Interviewer: The target is a response regulator from Thiothrix, possibly just one domain of it: MAKILVVDDDKLTRMMLNDALSEAGHQVIEADDGKKVATLLKQHFPHILITDIIMPDQEGIETILQMKREHPALPIIAISGHYNYLKMAETFGASAIMLKPIDEAQLLKNIDELLASL

The starting binder is a nanobody, numbered sequentially along its chain: EVQLVESGGGLVRAGGSLRLSCAASLRPSSDIEQAFGWFRQDPGKEREFVAAINWSNGRTSYPDSVKGRFTISKDNARNAVYLQMNNLKPEDTAVYYCAVFSYYLKEFKIQEYWGQGTQVTVSS

Co-folded model of the target and the binder:
Amino acid sequence: MAKILVVDDDKLTRMMLNDALSEAGHQVIEADDGKKVATLLKQHFPHILITDIIMPDQEGIETILQMKREHPALPIIAISGHYNYLKMAETFGASAIMLKPIDEAQLLKNIDELLASL
Amino acid sequence: EVQLVESGGGLVRAGGSLRLSCAASLRPSSDIEQAFGWFRQDPGKEREFVAAINWSNGRTSYPDSVKGRFTISKDNARNAVYLQMNNLKPEDTAVYYCAVFSYYLKEFKIQEYWGQGTQVTVSS
Repeated sequence: MAKILVVDDDKLTRMMLNDALSEAGHQVIEADDGKKVATLLKQHFPHILITDIIMPDQEGIETILQMKREHPALPIIAISGHYNYLKMAETFGASAIMLKPIDEAQLLKNIDELLASL
Repeated sequence: EVQLVESGGGLVRAGGSLRLSCAASLRPSSDIEQAFGWFRQDPGKEREFVAAINWSNGRTSYPDSVKGRFTISKDNARNAVYLQMNNLKPEDTAVYYCAVFSYYLKEFKIQEYWGQGTQVTVSS
């Protein structure tokens, strides 16, 4: 299936996403901090980045902008409990946005659509 | 520094239209990625996102509350953005702010610049 990097500082959200994605046959790489994203991309070459946009130390919007510059083909799914922040993430180039709490069926559908367009 | 000047606000009846304009004093360079946005705020409340446009590629975003009624557009030659507001409702009454979010590629930082705001009042 695919290798997916999941970034969220909330452990329960990371566990739920890992469980759903792994059950669908994807390989999941986790990070609890946006600062780790650049390193993990170089180490694992994931097909998709899923990132929370509000995290300690580095805002997710800055992460999206950095990744679109450095890895322009990498699809990014932005997640947040904050609708206005998701709309800014979409404006700056997130490939999909999802409001928490995450609908697992919609998440898997978004992933399938993004993988099909690679 | 970037200076933003909003115009086009005013009083309009419900169902009417207004066009807001926002002119920026500084053209972006190739080392800066920018998005322009419109936000609105009632006194004592948080600012609400209304519309945004990516300056480079024209990608737009809207909340559901205005989607289909409001349109953001840009004019590269005038370094300006516009918000066309159609089918206005009393709940659209607010101070509307233009903002620029600039990502400086060499510094890996975002800077926000905000206008002074323009009042939009929609009477029933």

How does it sit?

Designer: It has no convincing placement on the target. All the structures and binding effects here come from computation, not measurement.

Interviewer: What does L105F do, in the binder's CDR3?

Designer: Without a settled complex, Leu105 has no partners to name. The edit is predicted to be strongly advantageous and gives us a new working design. A defined pose appears, with Phe105 against the target's Arg69. Its shape may suit the surface beside that long side chain.

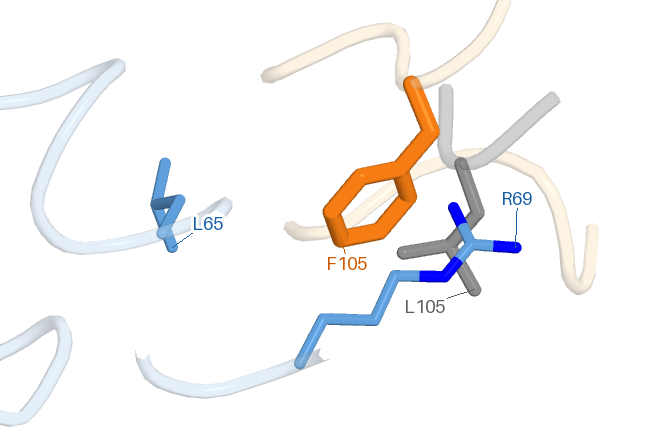
L105F near target Leu65 and Arg69, with the old side chain gray, the new one orange and target residues blue. Each close-up shows one of several predicted models, with close polar atoms joined by dashes; the text counts only contacts that most of the models share.

Interviewer: And E33D+R59H?

Designer: In CDR1, Glu33 lies against target Leu65 and Phe92. In CDR2, Arg59 hydrogen-bonds to the target backbone at Glu90 and Ala94 and rests on Thr91 and Gly93. Predicted affinity falls sharply, and the pose becomes uncertain. Both replacements are shorter, so either may lack the reach.

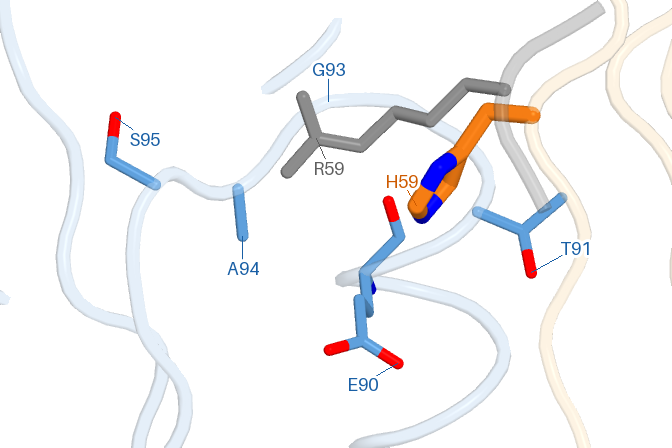
R59H with target Glu90, Thr91, Gly93 and Ala94.

Interviewer: What about Q34V+I110L?

Designer: Gln34 in CDR1 grazes target Phe92. Ile110 in CDR3 packs against target Ile61 and Glu62, and its backbone hydrogen-bonds to Glu62. This candidate is predicted to bind more tightly and becomes the working design. Val34 still grazes Phe92, Leu110 keeps only Ile61, and Phe105 gains target Gln66. CDR3 may settle differently, but neither edit can be credited alone.

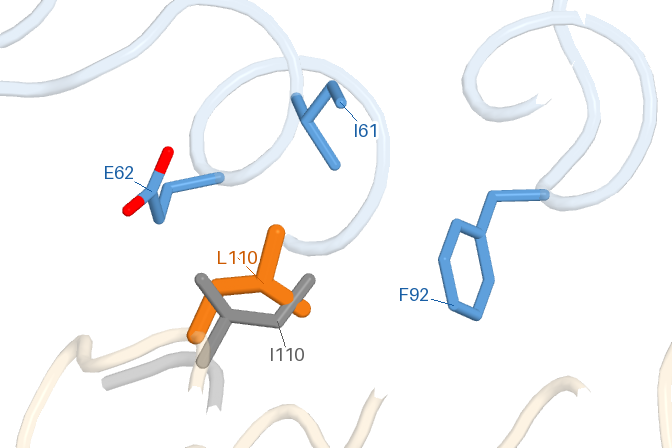
I110L with target Ile61, Glu62 and Phe92.

Interviewer: How does E33M+R59G fare?

Designer: Glu33 still meets target Leu65 and Phe92, and Arg59 the stretch from Glu90 to Ala94. The predicted effect is strongly negative, with no reliable placement. Glycine cannot supply arginine's hydrogen bonds, a plausible cause, though Met33 may contribute.

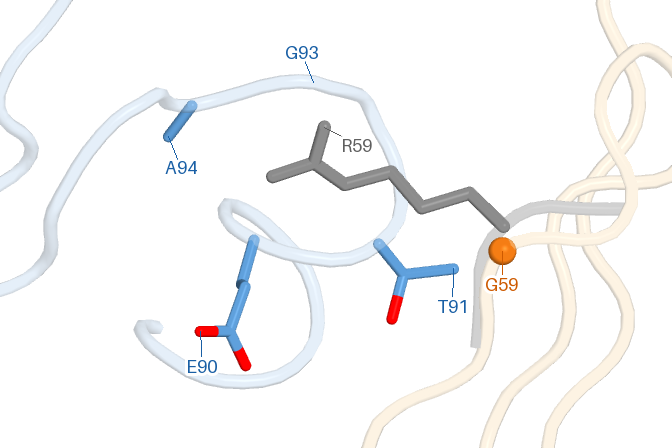
R59G with target Glu90, Thr91, Gly93 and Ala94.

Interviewer: Take A52V+I53L, in CDR2.

Designer: Ala52 nestles against target Met88 and Thr91, while Ile53 only brushes Thr91. The pair is predicted to be very damaging, and no clear pose survives. Perhaps the space around alanine is too tight for more bulk.

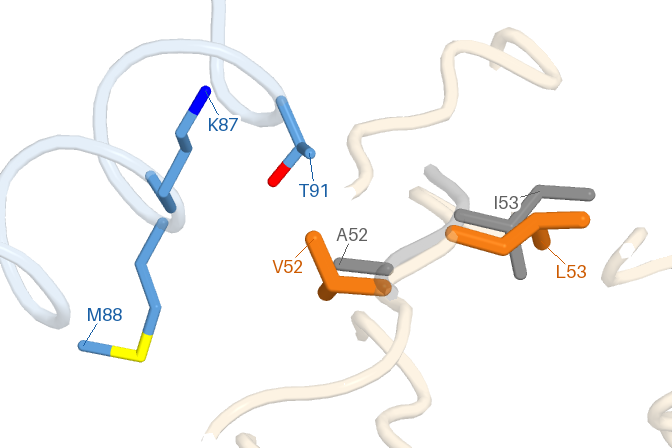
A52V+I53L with target Lys87, Met88 and Thr91.

Interviewer: What happens with F105I?

Designer: Phe105 covers target Leu65, Gln66 and Arg69. The edit is predicted to be tolerated, without gain, so phenylalanine stays. Ile105 keeps only Arg69. The binder's Glu33 trades its packing for a salt bridge to Arg69, Leu110 picks up target Glu62 and Phe92, and the binder's Tyr103 loses a hydrogen bond to Gln66. These shifts may cancel. A ring is apparently optional, though the contacts don't explain why isoleucine serves better than leucine.

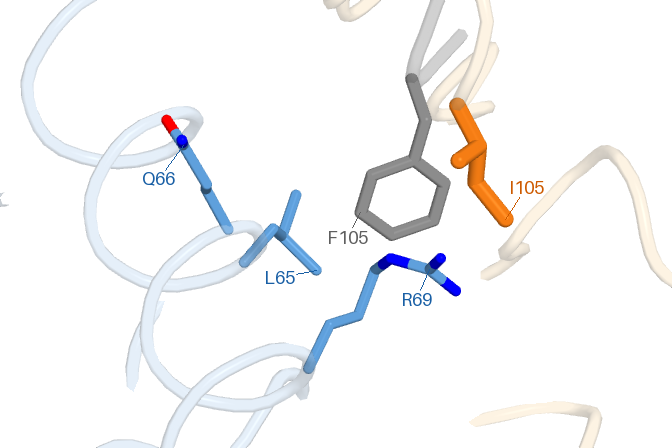
F105I with target Leu65, Gln66 and Arg69.

Interviewer: And A52V+Y103S?

Designer: Ala52 touches target Met88 and Thr91. Tyr103 in CDR3 spreads over target Glu62, Leu65 and Gln66, hydrogen-bonding to the last. The candidate is predicted to bind far more weakly and has no settled pose. Serine probably leaves that surface uncovered, but Val52 is again a suspect.

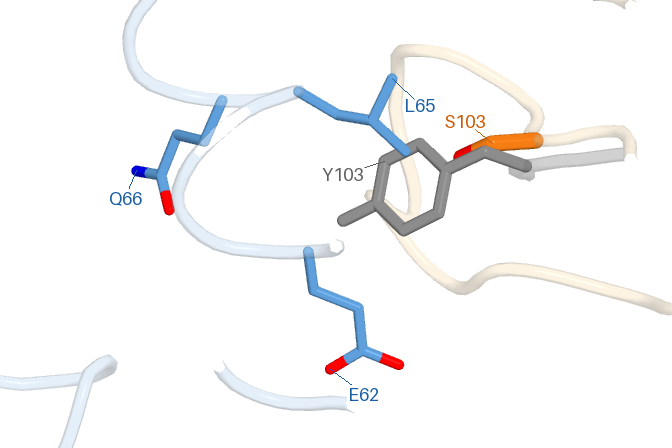
Y103S with target Glu62, Leu65 and Gln66.

Interviewer: What of F108L+L110F, both in CDR3?

Designer: Phe108 leans on target Gln66, and Leu110 on Ile61. Predicted affinity is about level, so neither edit is kept. Leu108 scarcely reaches Gln66, while Phe110 holds Ile61 and adds target Gln58. Position 110 seems to have room for a larger hydrophobic group.

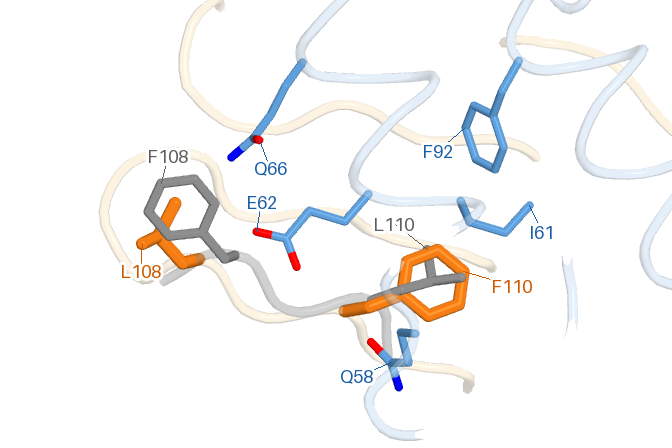
F108L+L110F with target Gln58, Ile61, Glu62 and Gln66.

Interviewer: How about F101V?

Designer: Phe101 in CDR3 presses against target Met88 and Phe92. The edit is predicted to weaken binding greatly, leaving no dependable pose. Valine is hydrophobic too, so the likely problem is losing a broad ring that fills the space against those two nonpolar residues.

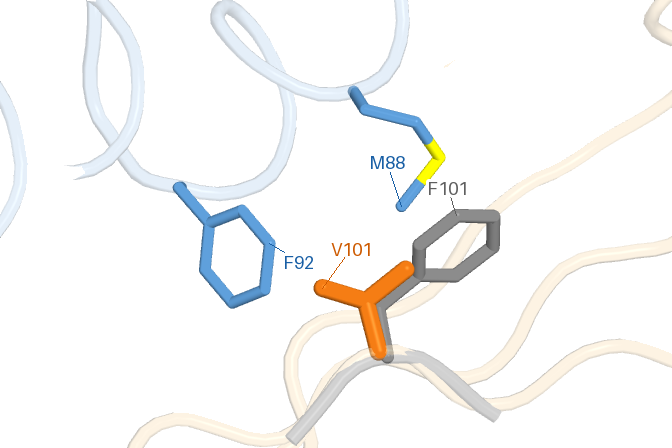
F101V laid onto the earlier design's pose, with target Met88 and Phe92.

Interviewer: And F105L+L110D?

Designer: Phe105 spans target Leu65, Gln66 and Arg69, and Leu110 meets Ile61. Predicted affinity falls steeply, and the placement is lost. This restores the leucine of the unplaced starting design and puts a negative charge near nonpolar Ile61 and acidic Glu62. Either could be responsible.

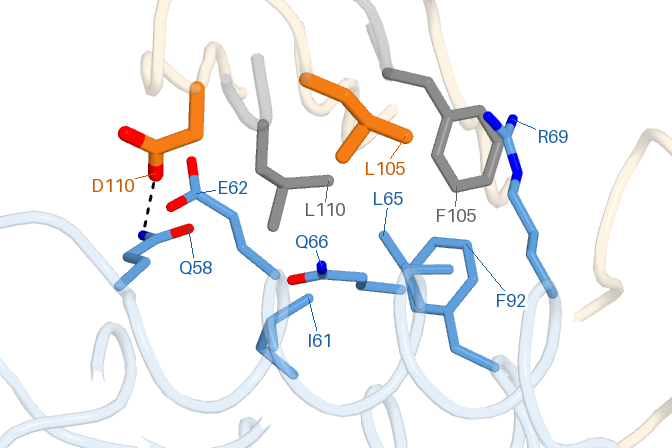
F105L+L110D with target Ile61, Glu62, Leu65, Gln66 and Arg69.

Interviewer: What does S30F+Y103H do?

Designer: Ser30 in CDR1 hydrogen-bonds through its backbone to target Arg69, and Tyr103 lies across Glu62, Leu65 and Gln66. The predicted effect is heavily negative, with no trustworthy pose. Phenylalanine might disturb CDR1, or the smaller, more polar histidine might cover the target's helix poorly.

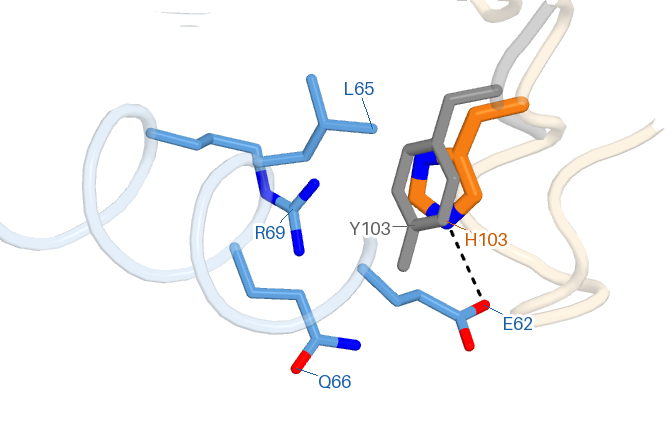
Y103H with target Glu62, Leu65, Gln66 and Arg69.

Interviewer: Consider F101D+Y103F.

Designer: Phe101 sits on target Met88 and Phe92, and Tyr103 has its packing and its bond to Gln66. Together the edits are predicted to be severely damaging, and the complex is no longer well defined. I suspect Asp101, since burying a charge is costly and valine there already loses the pose.

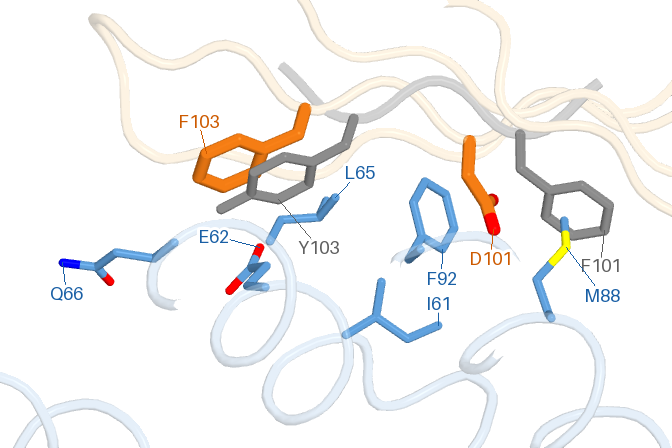
F101D+Y103F with target Glu62, Leu65, Gln66, Met88 and Phe92.

Interviewer: And I53H+N54Y, in CDR2?

Designer: Ile53 skims target Thr91, and Asn54 hydrogen-bonds to that residue's backbone. This candidate is predicted to bind much more weakly, without a credible placement. Tyrosine probably cannot reproduce asparagine's short-range bond, though His53 could also upset the loop.

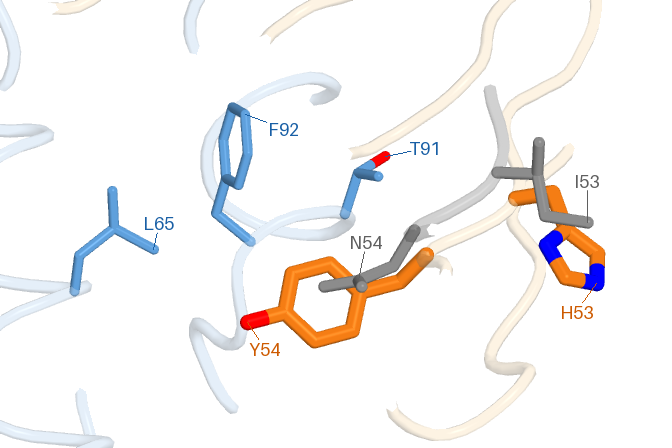
I53H+N54Y with target Leu65, Thr91 and Phe92.

Interviewer: What about W55M+F108G?

Designer: Trp55 in CDR2 has no lasting target contact, and Phe108 rests on target Gln66. The pair is predicted to strengthen binding, so both edits enter the working design. Met55 likewise has no steady partner, Gly108 just grazes target Glu62, and Leu110 now packs against Glu62. Glycine may let CDR3 settle closer, but its effect isn't separated from that of Met55.

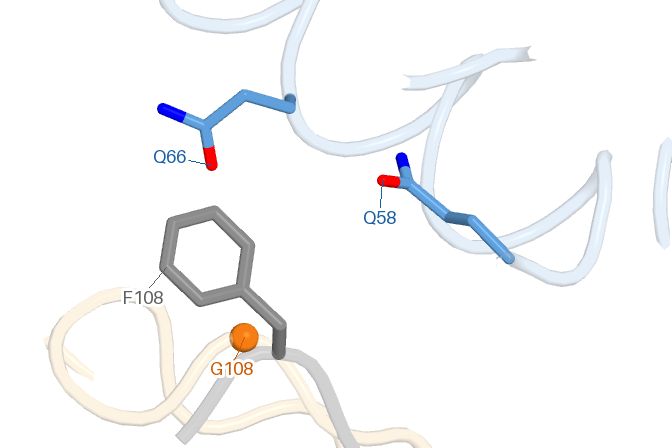
F108G with target Gln58 and Gln66.

Interviewer: How does Y103F+F105Y fare?

Designer: Tyr103 now packs on target Glu62 and Leu65 and bonds to Gln66, while Phe105 touches Gln66 and Arg69. The predicted effect is neutral, and the working design stands. Phe103 packs against all three of its predecessor's partners, Tyr105 adds Leu65, and the binder's Glu33 loses target Phe92. At 103, the ring seems to matter more than the hydroxyl.

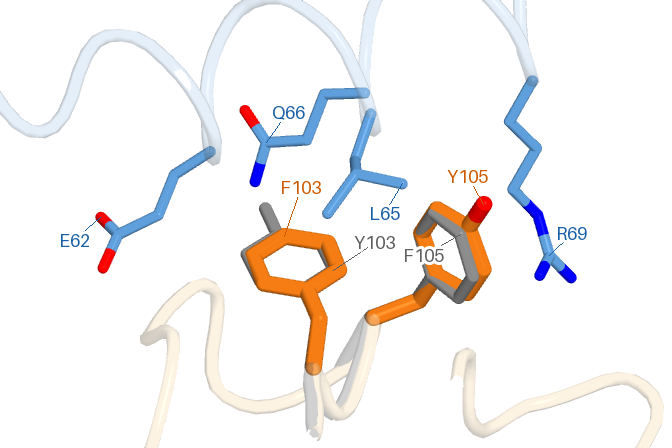
Y103F+F105Y with target Glu62, Leu65, Gln66 and Arg69.

Interviewer: And A52L+Y103H?

Designer: Ala52 fits against target Met88 and Thr91, and Tyr103 engages Glu62, Leu65 and Gln66. Predicted affinity falls a long way, although a pose remains. Leu52 keeps both partners, and His103 keeps Glu62 and Leu65 but lacks the Gln66 bond. Since Phe103 manages without that bond, crowding at 52 or histidine's polarity is the likelier cause.

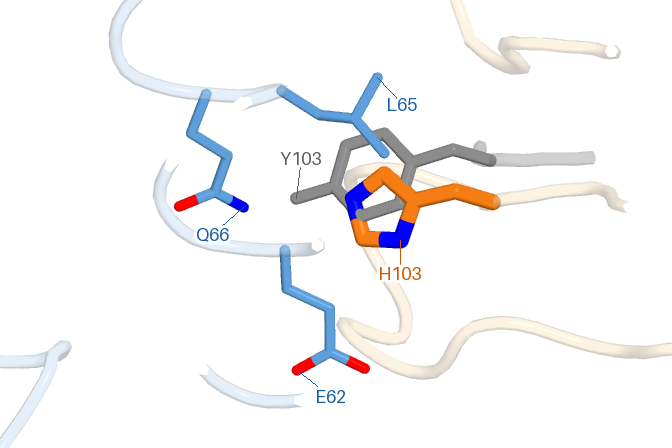
Y103H with target Glu62, Leu65 and Gln66.

Interviewer: What does F101S do?

Designer: Phe101 is still seated on target Met88 and Phe92. The edit is predicted to be highly damaging, with no stable placement. As with valine and aspartate, this suggests the patch needs a large nonpolar partner.

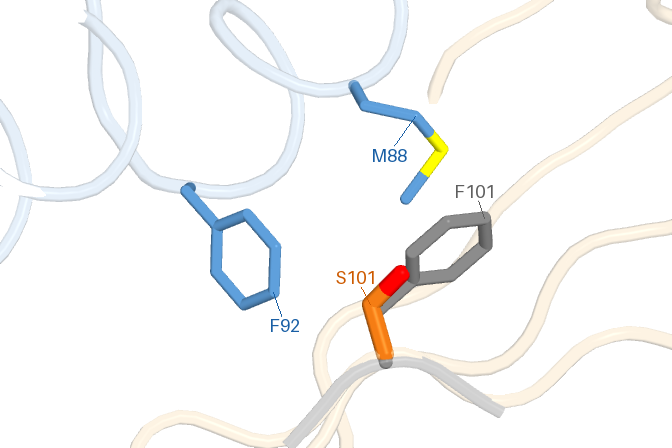
F101S laid onto the earlier design's pose, with target Met88 and Phe92.

Interviewer: And D31N+I32T, in CDR1?

Designer: Asp31 brushes target Arg69, and Ile32 has no consistent partner. The edits are predicted to be tolerated but bring no benefit, so they are left out. Asn31 also brushes Arg69, Thr32 stays free, and the binder's Arg59 regains packing on target Thr91. Both positions seem peripheral.

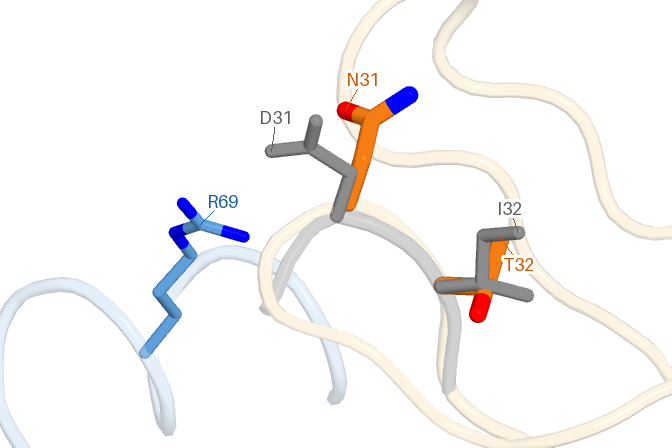
D31N+I32T with target Arg69.

Interviewer: Which design comes out best overall?

Designer: The one carrying Q34V+W55M+L105F+F108G+I110L, which has a confidently modelled interface and is predicted to bind far more tightly than the start: EVQLVESGGGLVRAGGSLRLSCAASLRPSSDIEVAFGWFRQDPGKEREFVAAINMSNGRTSYPDSVKGRFTISKDNARNAVYLQMNNLKPEDTAVYYCAVFSYYFKEGKLQEYWGQGTQVTVSS

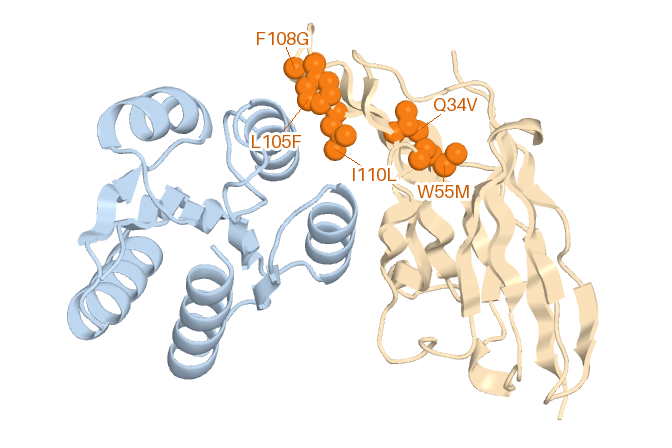
The whole final complex, target pale blue and binder pale orange, with side chains that differ from the start as orange spheres.

Interviewer: So what does this target want from a binder?

Designer: The predictions favor covering two helical stretches of the target, Ile61 to Arg69 and Tyr83 to Phe92. The clearest preference is for the binder's Phe101 against Met88 and Phe92. Along the first stretch, they favor tyrosine or phenylalanine at binder position 103, phenylalanine, tyrosine or isoleucine at 105, and a hydrophobic residue at 110. Position 108 can go without a side chain, at least alongside Met55.

On the second stretch, they favor keeping the binder's Ala52 small and retaining Asn54 and Arg59, which bond to the target backbone. Glu33 is also worth keeping, though evidence for these four comes only from paired edits. The binder's Ser61 and framework residues Phe39, Arg47, Phe49, Tyr62 and Pro63 add contacts, but their replacement is untested.

The things to avoid are small or charged residues at 101 and, less certainly, serine or histidine at 103, leucine at 105, extra bulk at 52 and a negative charge at 110.